Side-chain swaps in a nanobody against a VRR-NUC domain protein

The target is a VRR-NUC domain-containing protein from Gammaproteobacteria: MNFKEYIERKVPFRPAISQVCTVALQAPIKVPRRIRKKIAGDRVETTIEVALKQFTASLFFESVDEALEWRSPLKAEPNYNRSSQKALLGDPTTRPKRFGSAIQPFWPRPSSLAPDLVVVEYRQEPFEIENVFAAVEIKFPGDWVKQTQINDYARLMRPKTGANREKIGREKVALLRVPEDCTGSETDNRRPPTSKGAKSRR

The starting nanobody is: QVQLQESGGGLVQAGGSLRLSCAASGSISSDIMMGWYRQAPGKQRELVAVILSKRINYADSVKGRFTISRDNAKNTVYLQMDSLRPEDTAVYYCNALTDGSLFPSYWGQGTQVTVSS

The site is mostly helical and largely hydrophobic, including target residues A16, Q19, V23, F60, S63, V64 and L68, with loop residues F13, A27 and R123 and strand residue K30 also taking part. Numbering runs sequentially along each chain, with no antibody scheme. All structures and binding effects here are computed, and none has been tested experimentally. Each design makes one swap in the current lead, which is initially the starting nanobody.

Y58→S, in CDR2, is disfavored by the calculation. Both tyrosine and serine only graze target A27, so the contacts don't explain the drop.

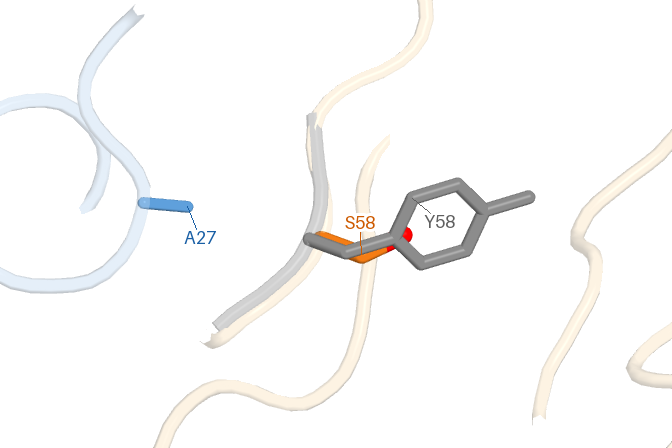
Y58→S beside target A27, with the old side chain in gray, the new one in orange and target residues in blue. Throughout, dashed lines are the polar contacts of just the one model drawn; the text follows the consensus of the predictions, so the two can differ.

N95→D, in CDR3, is predicted to be strongly deleterious. The asparagine hydrogen-bonds to target Q19, while the aspartate variant yields no reliable model of the complex. The two are nearly the same size, so the likely trouble is losing the amide's hydrogen-bond donor or bringing a negative charge into a sheltered spot.

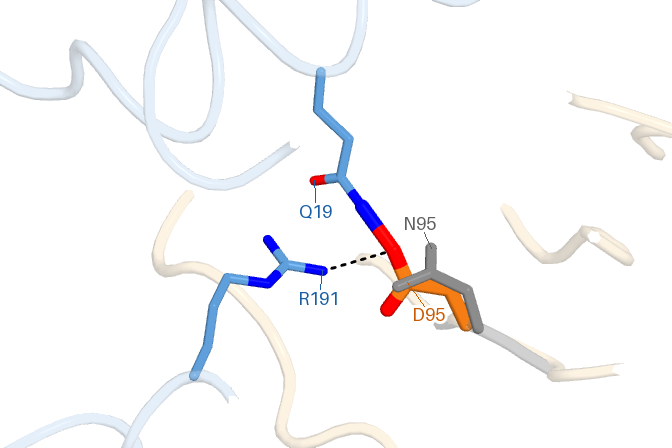
N95→D with target Q19 and R191.

R55→I, in CDR2, underperforms in silico. Arginine lies against target L59 and F60 and hydrogen-bonds to target S63. Isoleucine keeps the packing but cannot make that bond, which suggests that the polar tip contributes along with the hydrocarbon stem.

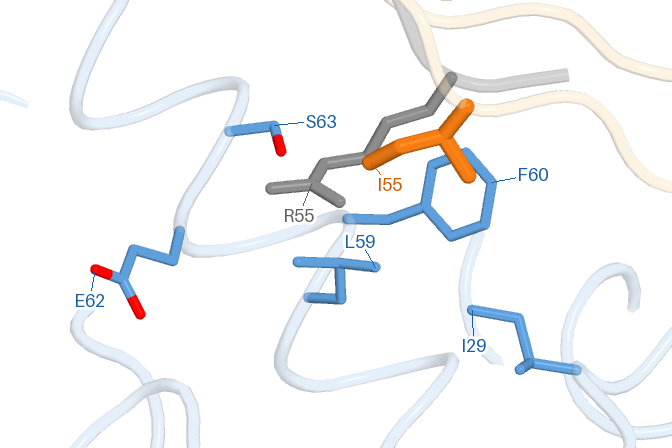
R55→I with target L59, F60 and S63.

The calculation heavily disfavors L97→E in CDR3. Leucine rests on target A16, and with glutamate the binder cannot be placed with confidence. An alanine methyl group offers a carboxylate nothing in exchange for shedding its water, which may be part of the cost.

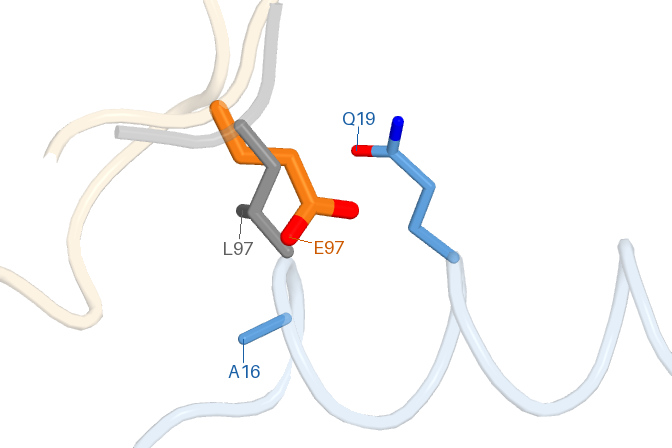
L97→E near target A16 and Q19, with the variant laid onto the earlier design's pose.

S105→M, also in CDR3, is predicted to be neutral. Serine's hydrogen bond to target Q19 gives way to methionine packing against target P15 and Q19, and binder Y37 picks up a hydrogen bond to that glutamine. The gains and the loss appear to cancel, and the current lead keeps its serine.

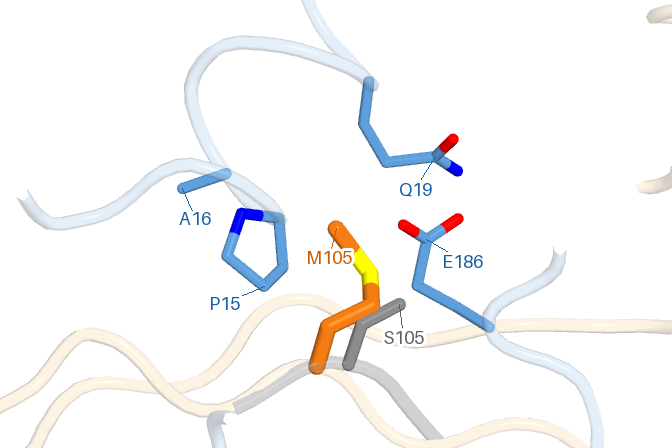
S105→M with target P15, A16 and Q19.

L102→I makes no appreciable difference in silico. This CDR3 leucine just brushes target F13, whereas isoleucine leans on target P193. The position seems peripheral enough to accept either shape, and the swap is not kept.

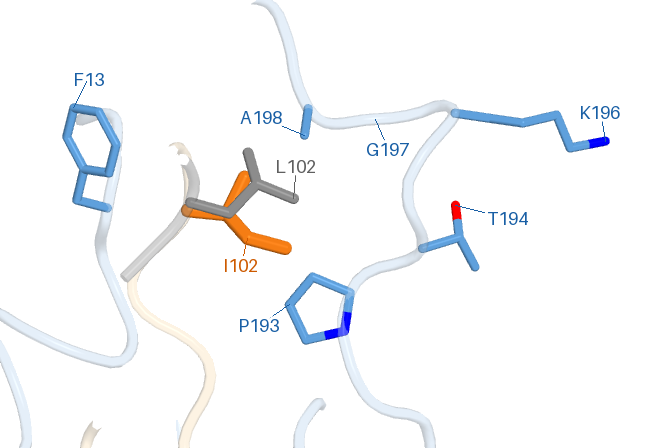
L102→I with target F13 and P193.

G100→T, in the same loop, is predicted to be deleterious. Glycine's backbone hydrogen-bonds to target R123, but threonine hardly reaches that residue. Glycine can adopt backbone angles that other residues find costly, so a side chain here may bend the loop away.

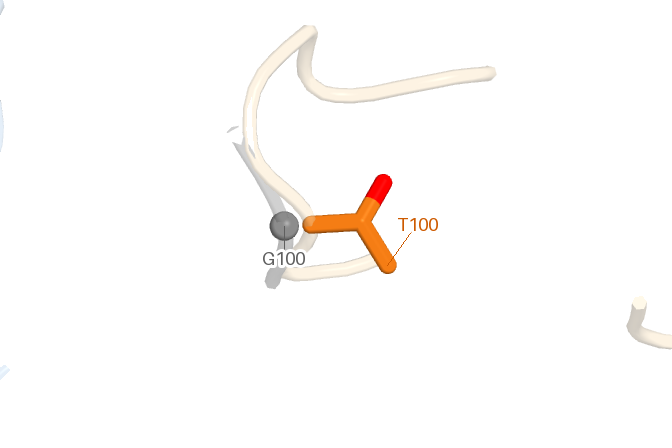
G100→T, with no target residue close enough to be drawn.

G100→A also underperforms the current lead in silico. Alanine loses the bond to target R123 and makes no consistent contact of its own. The binder shifts, and its F103 comes off target A16, V64 and L68. Since even a methyl group does this, the loop probably relies on glycine's flexibility or lack of bulk.

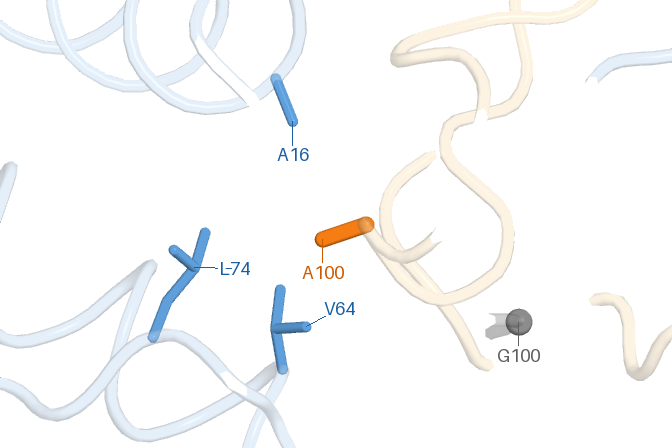
G100→A near target A16, V64 and L74, with the old binder laid onto the new pose.

L97→A is strongly disfavored by the calculation. The leucine that covers target A16 shrinks to a methyl, and no dependable binding arrangement emerges. Alanine carries no charge, so glutamate's charge cannot be the whole story at this position. Nonpolar bulk seems to matter too.

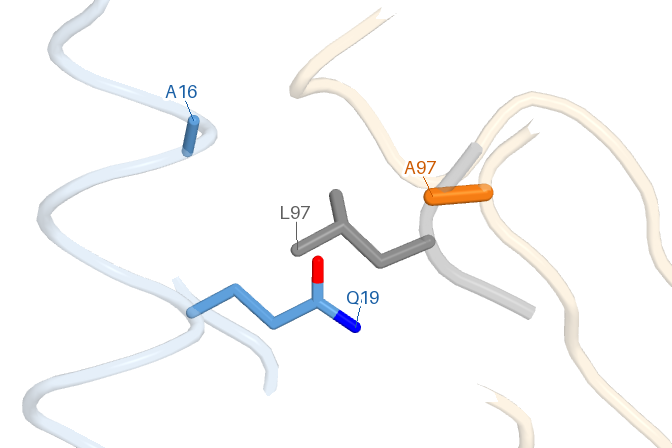
L97→A with target A16 and Q19.

With L97→Q, the predicted effect is severely deleterious. Glutamine is uncharged and roughly as large as leucine, yet replacing the contact on target A16 again leaves the placement uncertain. Together, the variants suggest that this position needs both size and hydrophobicity.

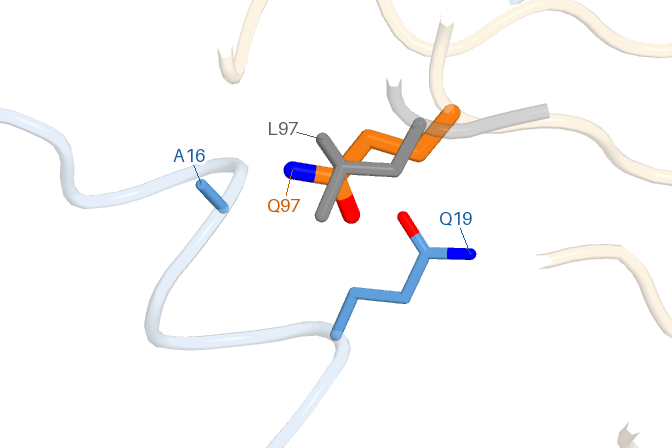
L97→Q with target A16 and Q19.

S101→R, in CDR3, comes out neutral in the calculation. Both residues hydrogen-bond to target R123 through the backbone, which plausibly explains why such a large change in size and charge matters so little. The serine stays.

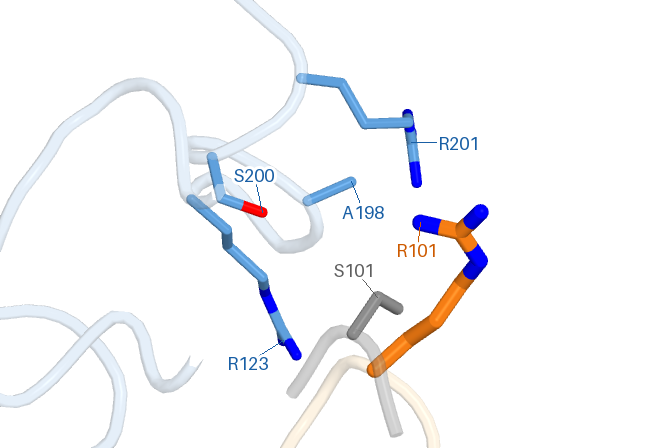
S101→R with target R123, A198, S200 and R201.

M33→Q, in CDR1, underperforms by a wide margin in silico. Methionine packs against target F60, while the glutamine variant gives no trustworthy complex. The side chains are similar in length, so the likely problem is a polar amide where a nonpolar thioether suits the aromatic ring.

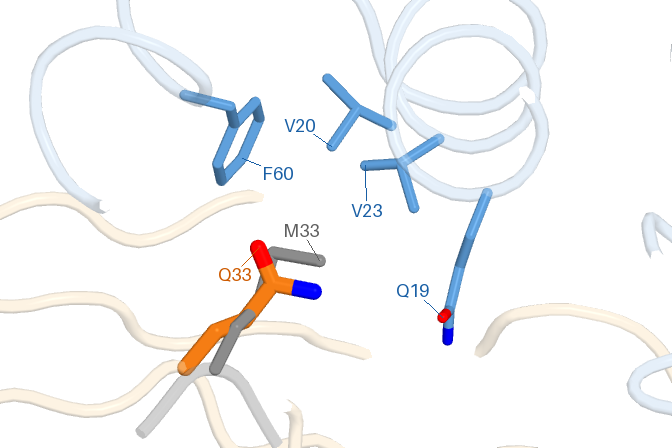
M33→Q with target Q19, V20, V23 and F60.

For N57→M, in CDR2, the prediction is neutral. Asparagine hydrogen-bonds to the backbone of target A27 and touches target F60. Methionine gives up the bond and packs on target A27, I29 and F60. The added nonpolar contact seems only to repay the lost bond, so the current lead is unchanged.

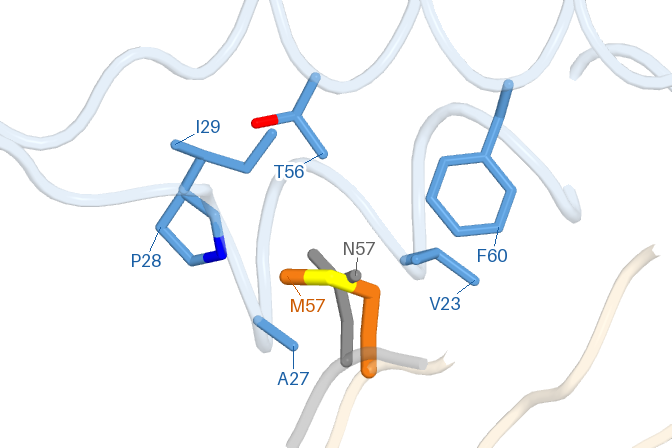
N57→M with target A27, I29 and F60.

D99→Y, in CDR3, is predicted to be beneficial. Aspartate sits against target L68, whereas tyrosine spreads over target V64, A67 and L68. Elsewhere, binder L97 gains contact with target Q19 and binder F103 loses contact with target L74. An aromatic ring probably suits this nonpolar stretch of helix better than a carboxylate does. This design becomes the current lead.

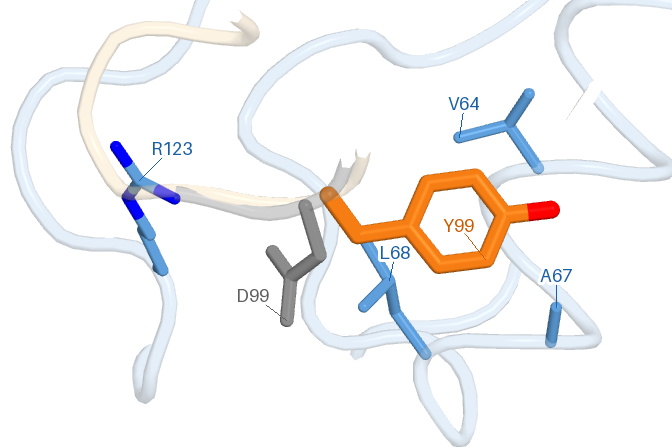
D99→Y with target V64, A67 and L68.

N57→Q, made on top of Y99, outperforms the current lead in silico and is carried forward. Glutamine keeps asparagine's hydrogen bond to the backbone of target A27 and its contact with target F60, though it no longer packs on A27. Binder F103 regains target L74. Unlike methionine, glutamine adds length while keeping the amide, which may let the binder sit more comfortably, but the contacts change too little to be sure.

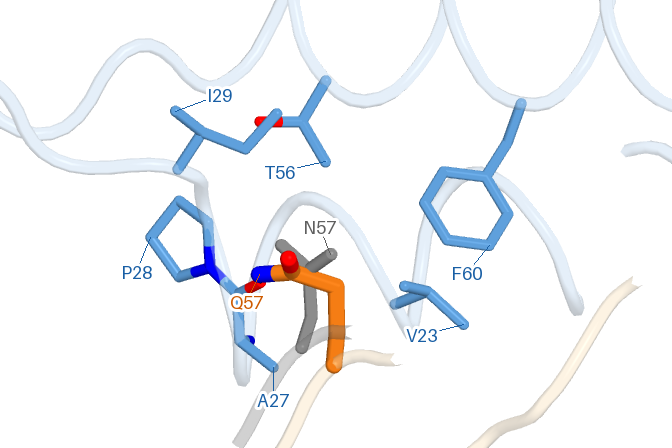
N57→Q with target A27, I29 and F60.

The best design overall carries D99→Y and N57→Q. It is strongly favored over the starting nanobody by the calculation, and its interface is modeled with confidence. Its sequence is: QVQLQESGGGLVQAGGSLRLSCAASGSISSDIMMGWYRQAPGKQRELVAVILSKRIQYADSVKGRFTISRDNAKNTVYLQMDSLRPEDTAVYYCNALTYGSLFPSYWGQGTQVTVSS

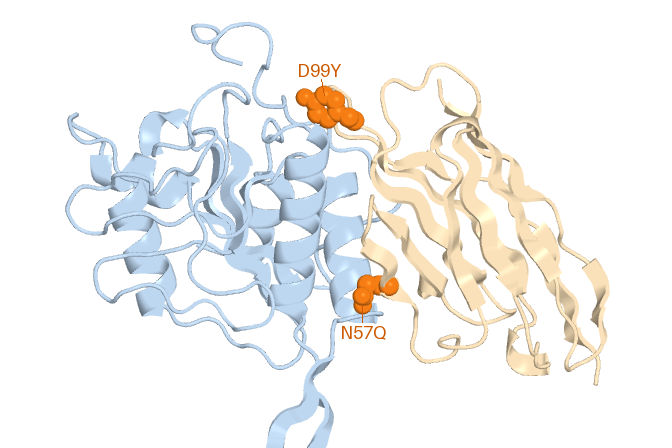
The final complex, with the target in pale blue, the binder in pale orange and the side chains changed from the start as orange spheres.

The predictions favor a binder that covers this target's hydrophobic helical surface with sizeable nonpolar side chains. That means binder M33 on target F60, L97 on target A16, and an aromatic residue at binder position 99 beside target L68, the contact Y99 retains in the final model. Binder F103 spans the patch that includes target F13, A16, V64 and L68, while binder L47 and V50 cover target V23 and binder L52 meets target F60. Those residues are never swapped, so their importance is inferred from contacts alone.

Around that packing, the predictions favor well-placed polar groups: a neutral amide at binder 95 for target Q19, arginine at binder 55 to reach target S63, and glutamine at binder 57 for the backbone of target A27. Binder D60 also forms an untested salt bridge with target K30. Binder positions 101, 102 and 105 tolerate the swaps tried, without predicted gain.

The changes predicted to cost most are a polar residue at binder 33, a small or polar one at 97, and a negative charge at 95. The calculations also argue against removing the polar tip at binder 55, shrinking Y58 to serine, or giving G100 a side chain.